# Substitutions in an antibody Fv against a DC-UbP/UBTD2 N-terminal domain-containing protein

Target, a DC-UbP/UBTD2 N-terminal domain-containing protein from green plants: MGCAGSTPAKGDGNVKKIRKPKPWKHPQPITKSQLVQMREEFWDTAPHYGGRKEIWDALRAASEADLTLAQAIVDSAGVIVQNADLTICYDERGAKYELPKYVLSEPTNIIRDS

Starting Fv, with heavy (HC) and light (LC) chains each numbered sequentially: VH: QVQLVQSGAEVKKPGSSVKVSCKASGGFFGVQPISWVRQAPGQGLEWMGWILPVLDKTNYAQKFQGRVIITADESSNTAYMELNSLKSEDTAVYYCAKRPPRRRKKKNEPSPPTFTIWGQGTMVTVSS VL: DIVLTQTPLSLPVSLGDQASISCRSSQSLLDSFGDTELHWYLQKPGQSPKLLIYKVSNRYSGVPDRFSGSGSGTDFTLKISRVEAEDLGVYFCSQVLENAPTTFGAGTKLELK

Modelled complex:
């Protein structure tokens, strides 16, 4: 039974198991301290521009958890995962939640703080 | 410390399009909305829309829906506003604007201000 | 869209006068975080707007204390206790609610008699 025939999502379109983003480079090299600031600004900003606070809080918690706990958080919050790396998710009302890779993992071109 | 520097003045014919650029320097691009506001000579300020690059979201004023396209290029820290099917009524100074980064460094930090950072403006003149 | 109605549209003054500008909103400007998103700008000829007062009553950095903002509900006021020559220009109120179109009042020109 199941979710046969539908689309338009990437891959099979019914992602149940999440993973970390593949290695990636930020368009500009950044320091760890800048990364922390970018993350804090993102989570403080995004809820003002759409979606529901409960879902944003769950996604933040998932982004800070190991994969096992992150999976449990995503499942219990009712987050609909489009991209397995959590970069694109939806809620049950169809609101889109787009997470930049930098809140999910470190870029390969991170600069050591000096 | 963030500065917004816009492209130069343009003179256009009715029916054509214009694309104004807005380059950000000093600070993080893409994590706060960049808004576009215009002002016809002797008139008030009119918001056209914003882009929030980090969320890949745009929002357009209803008056400009279908004629305005706001985009951003994070690698160059530049936002663009394109206005199509120009009319003489589109003669105006076009501004980009954004709020400063939101930061929580101290207990009881003041509420973040709204648009505090404005570009210098780009005059677009539409005439036959 | 949220309509902001400014009065007066022109305010002739002498230097040293007190000035008062009204902005009325067609609906509540309270956001989901408990802030009222009503702001005031001054624009001088040939310049970009400059923020004076944010969230009803908070003076932005560098704004003289002769400027004050007040209001509740849908009615808001900007006051200048003693007008100086550098205060001449056009004053706009604005609202910036998340997920809503930003709007501006029509402006109030503060000018010498």

All structures here are computer models, and every effect on binding is predicted from them rather than measured.

## HC R103Q

Would HC R103Q disrupt binding to the target? No, predicted binding looks undisturbed.

HC Arg103, in CDR-H3, only grazes target Gln37, and glutamine finds no lasting partner. Elsewhere, HC Phe28 trades target Met38 for Gln28 and Ile30, and HC Val31 picks up target Phe42. The charge at this peripheral position seems to contribute little. The starting design remains the running best.

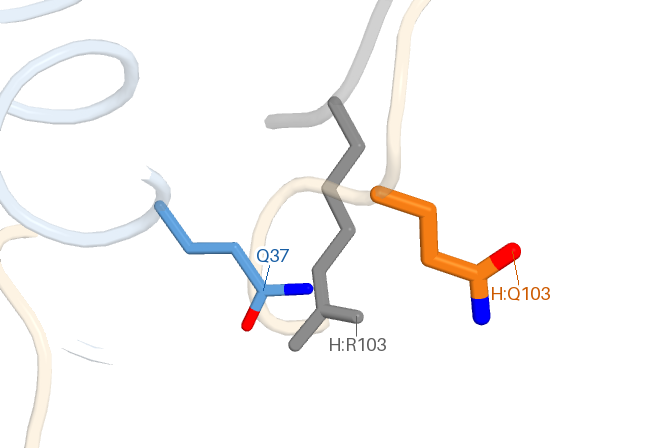
HC R103Q near target Gln37, with the old side chain in gray, the new one in orange and the target residue in blue. These views use one predicted model apiece and draw its polar contacts as dashes; the description keeps to bonds found in a majority of the models.

## HC D56F+P113K

Would the HC D56F+P113K variant be a stronger or a weaker candidate for binding the target? Stronger, the prediction suggests.

In CDR-H2, HC Asp56 brushes target Glu98, while phenylalanine there has no stable contact. In CDR-H3, HC Pro113 has no regular partner, but lysine lies against target His48 and Tyr49. The pose also shifts: HC Pro33 gains target Thr45, and HC Leu55 gains target Glu98 and Pro100. HC Gln32 loses its hydrogen bond to target Thr45, while HC Leu52 and Val54 leave target Tyr49 and Phe42, respectively.

Lysine's reach may help, as may removing an acid near target Glu98, but the two effects cannot be separated. Both substitutions are carried forward.

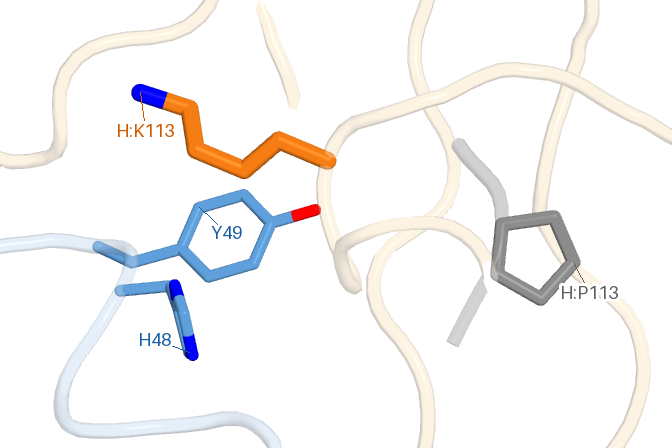
HC P113K with target His48 and Tyr49, the old binder overlaid on the new pose.

## LC F33H

Is it correct to say that the LC F33H variant outperforms the running best in binding the target? No, it is predicted to underperform.

LC Phe33, in CDR-L1, rests against target Pro47, His48 and Lys53. Histidine keeps the last two but loses the proline. Its smaller, more polar ring probably covers this patch less well, and phenylalanine stays.

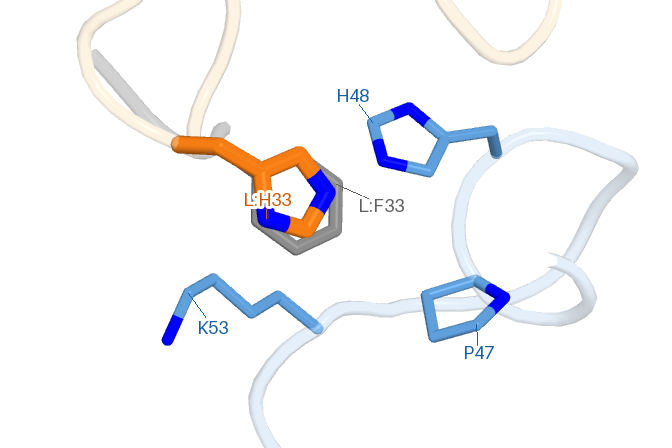
LC F33H with target Pro47, His48 and Lys53.

## LC F33L

How does the LC F33L variant stack up against the running best on binding? Behind it, as modelled.

This variant cannot be placed reliably on the target, so it is unknown whether leucine keeps any of the contacts with target Pro47, His48 and Lys53. Since both histidine and leucine fall short, the site may need a side chain that is both aromatic and hydrophobic. LC Phe33 is retained.

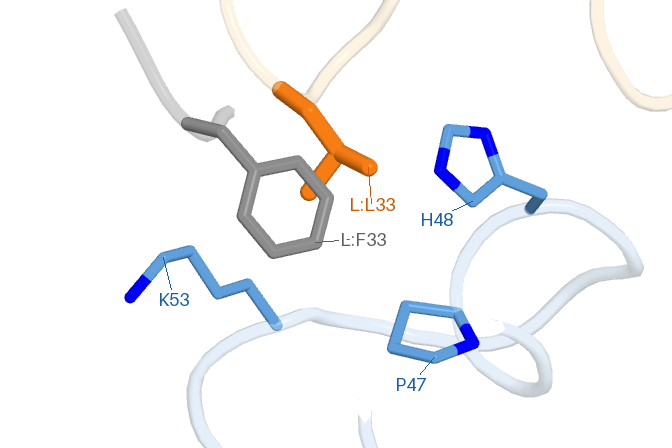
LC F33L with target Pro47, His48 and Lys53.

## HC P33L

In short, what is the expected effect of HC P33L on binding? It is expected to diminish binding sharply.

HC Pro33, in CDR-H1, sits against target Thr45 and Tyr49. With leucine, the pose is too uncertain to read contacts from. Proline's compact ring may fit where a longer side chain cannot, or its rigidity may shape the loop. The substitution is dropped.

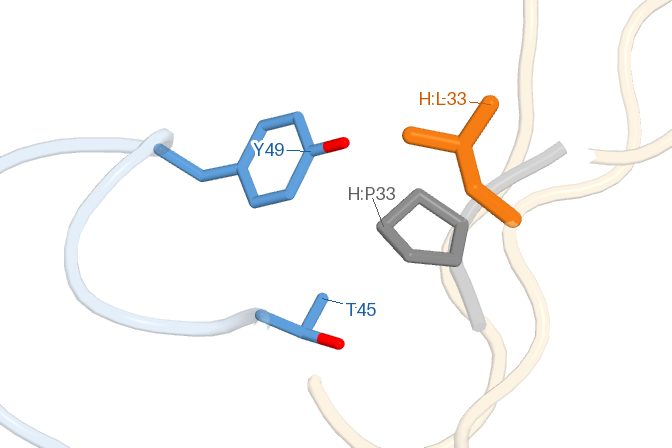
HC P33L with target Thr45 and Tyr49.

## HC L52F

Would HC L52F disrupt binding to the target? No, it is predicted to enhance binding.

In the running best, HC Leu52 of CDR-H2 makes no persistent contact. Phenylalanine reaches target Phe42, Thr45 and Ala46, a largely nonpolar helical surface, and the larger ring plausibly fills space that leucine leaves open. HC Leu55 also gains target Phe42, while LC Asn99 loses its packing against target Gly50. This variant becomes the running best.

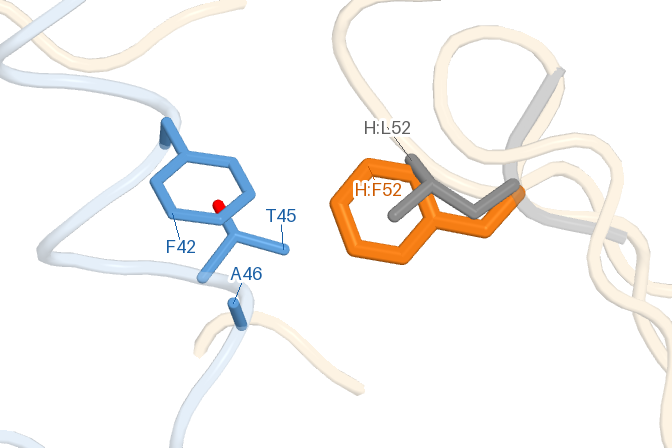
HC L52F with target Phe42, Thr45 and Ala46.

## HC I34A

Would the HC I34A variant be a stronger or a weaker candidate for binding? Stronger, it seems from the models.

Neither isoleucine nor alanine at this CDR-H1 position holds a contact with the target, so the contacts do not explain the gain. A smaller side chain might let the loop around HC Pro33 settle differently, but that is conjecture. The substitution is carried forward.

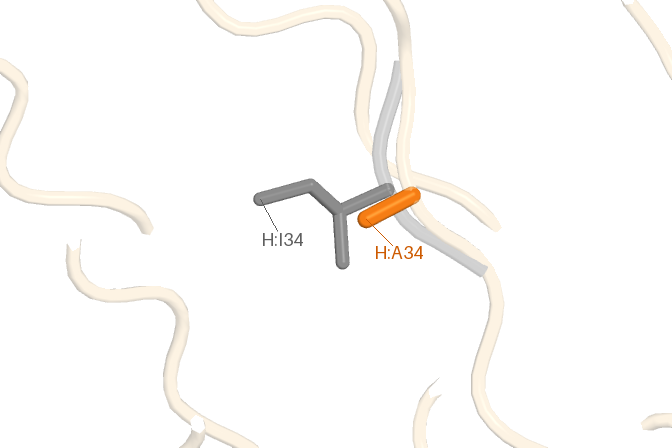
HC I34A, with no target residue close enough to be drawn.

## HC L55I

Is it correct to say that the HC L55I variant outperforms the running best in binding? Yes, it is computed to outperform it.

HC Leu55, in CDR-H2, touches target Phe42, Glu98 and Pro100, and isoleucine keeps only the first two. Meanwhile, the backbone of HC Pro112 gains a hydrogen bond to target Tyr49. Branching closer to the backbone may seat the Fv a little differently, with a benefit that appears in another loop. Isoleucine joins the running best.

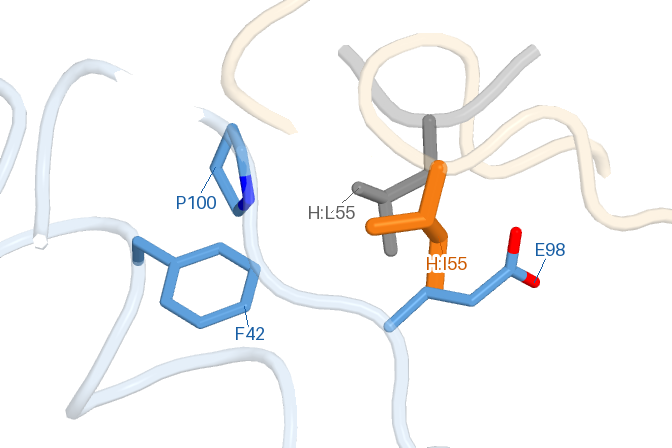
HC L55I with target Phe42, Glu98 and Pro100.

## HC P33D+R99P

How does the HC P33D+R99P variant stack up against the running best? Far behind it in predicted binding.

Aspartate at HC position 33 stays against target Tyr49 and hydrogen-bonds to it, but lacks proline's contact with target Thr45. In CDR-H3, HC Arg99 forms salt bridges with target Glu41 and Asp44, and proline loses both. HC Pro101 and Arg102 also let go of target Glu41, although HC Lys57 gains a hydrogen bond to the backbone of target Tyr49.

Removing a positive charge and adding a negative one probably suits this acidic helix poorly, though neither substitution can be blamed alone. Neither is kept.

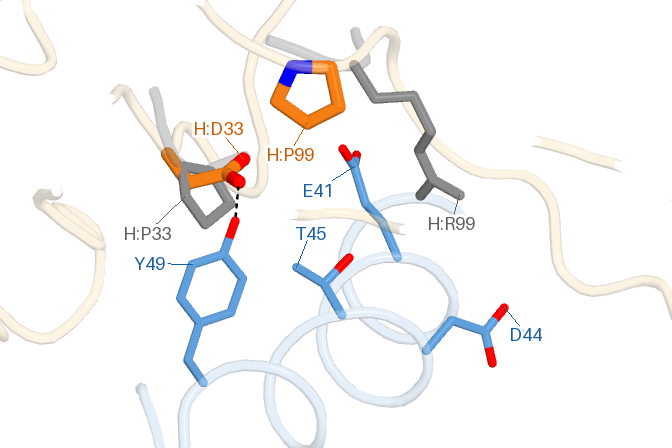
HC P33D+R99P with target Glu41, Asp44, Thr45 and Tyr49.

## LC D31H

Briefly, what is the expected effect of LC D31H? It is expected to diminish binding.

Both aspartate and histidine at this CDR-L1 position only skim target His48, so the local contacts explain little. The backbone hydrogen bond from HC Pro112 to target Tyr49 disappears, which hints at an indirect effect. LC Asp31 stays.

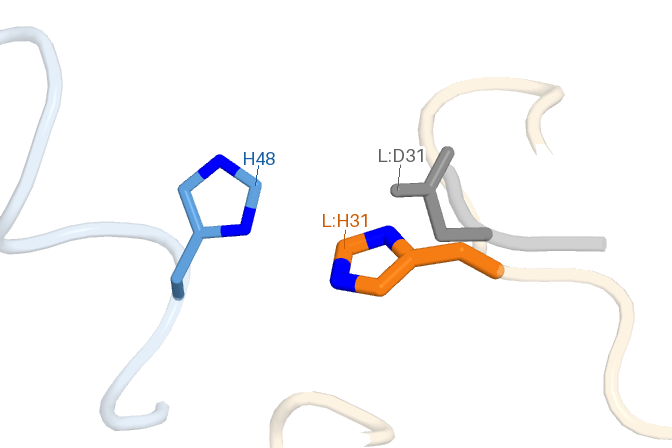
LC D31H with target His48.

## HC R102F+P112T

Would HC R102F+P112T disrupt binding to the target? Yes, modelled binding is severely disrupted.

Both positions lie in CDR-H3. HC Arg102 makes a backbone hydrogen bond to target Glu41 and a salt bridge with target Asp44. Phenylalanine keeps the backbone bond, adds another to target Gln37 and leans on target Glu40 and Glu41, but cannot form the bridge. Threonine preserves the contacts of HC Pro112 with target Thr45 and Tyr49, but not His48. Target Glu41 also loses its salt bridge with HC Arg99 and its packing with HC Pro101.

The new contacts apparently cannot make up for lost charge pairing, though either substitution could contribute. Both are discarded.

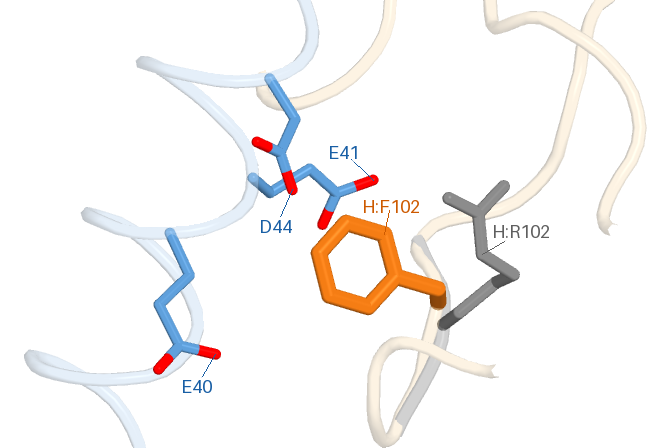
HC R102F with target Glu40, Glu41 and Asp44.

## HC K113I

Would the HC K113I variant be a stronger or a weaker candidate for binding? Much weaker, by prediction.

HC Lys113 spans target His48 and Tyr49, whereas isoleucine reaches only the tyrosine. Hydrogen bonds are lost between the HC Pro112 backbone and target Tyr49, and between LC Asn99 and the backbone of target Gly51, while HC Lys57 gains one to the target Tyr49 backbone. Lysine's length and flexibility, and perhaps its charge, may offer what neither isoleucine nor the original proline can. Lysine is kept.

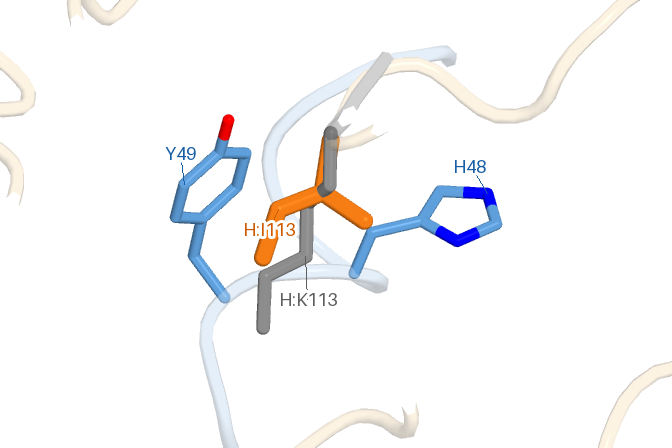
HC K113I with target His48 and Tyr49.

## HC F52Q

Is it correct to say that the HC F52Q variant outperforms the running best? No, its computed binding is weaker.

HC Phe52 now covers target Phe42, Thr45, Ala46 and Tyr49. Glutamine holds only the tyrosine, and the HC Pro112 backbone loses its hydrogen bond to that residue. Together with the leucine result, this suggests that the patch prefers a broad hydrophobic ring. Phenylalanine remains.

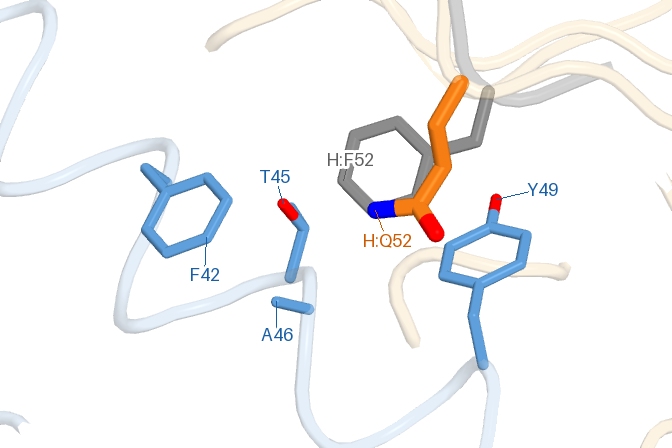
HC F52Q with target Phe42, Thr45, Ala46 and Tyr49.

## HC R103G

How does the HC R103G variant stack up against the running best on binding? Roughly level, in the prediction.

Arginine's glancing contact with target Gln37 gives way to an equally faint one between glycine and target Glu41. As with glutamine, the arginine side chain seems dispensable. HC Arg102 also loses its salt bridge with target Asp44, so losing that bridge alone is unlikely to explain the HC R102F+P112T result. The running best is unchanged.

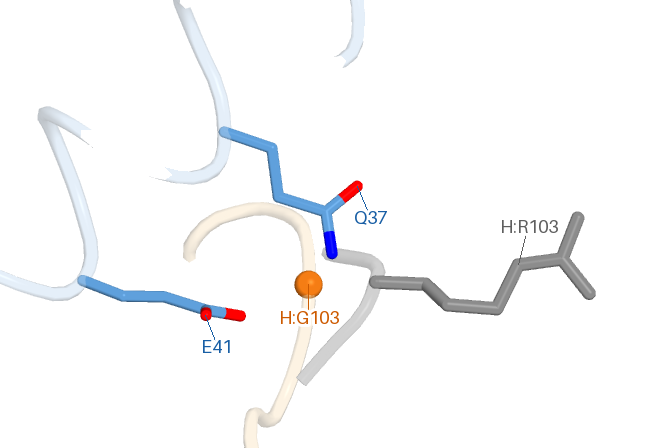
HC R103G with target Gln37 and Glu41.

## HC I34A+L52F+L55I+D56F+P113K

The best design overall carries these five HC substitutions and an unchanged LC. It is predicted to bind far better than the starting design, and its interface is modelled with confidence.

Final sequence: VH: QVQLVQSGAEVKKPGSSVKVSCKASGGFFGVQPASWVRQAPGQGLEWMGWIFPVIFKTNYAQKFQGRVIITADESSNTAYMELNSLKSEDTAVYYCAKRPPRRRKKKNEPSPKTFTIWGQGTMVTVSS VL: DIVLTQTPLSLPVSLGDQASISCRSSQSLLDSFGDTELHWYLQKPGQSPKLLIYKVSNRYSGVPDRFSGSGSGTDFTLKISRVEAEDLGVYFCSQVLENAPTTFGAGTKLELK

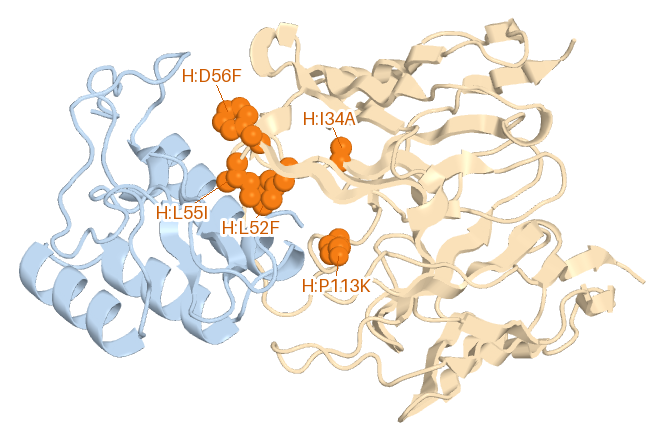
The whole final complex, with the target in pale blue, the binder in pale orange and the side chains that differ from the start as orange spheres.

## What this target wants from a binder

The predictions favor a binder that surrounds target His48 and Tyr49 with both chains, using a compact proline at HC 33, a long lysine at HC 113 and a phenylalanine at LC 33. HC Trp50 and Pro112 add to this cluster, while LC Glu98 and Asn99 hydrogen-bond to the backbone of target Gly50 and Gly51.

Over target Phe42, Thr45 and Ala46, they favor phenylalanine at HC 52, with isoleucine nearby at HC 55. Acidic target Glu41 and Asp44 appear to want positive partners, supplied by HC Arg99 and Arg102, although neither arginine is tested alone. Alanine at HC 34 and aspartate at LC 31 are preferred for reasons the contacts leave unclear, and HC 103 tolerates both glutamine and glycine.

The predictions argue against smaller or more polar replacements for HC Phe52 and LC Phe33, extra bulk at HC 33, a short branched side chain at HC 113, and combinations that strip positive charge from the positions paired with the acidic helix.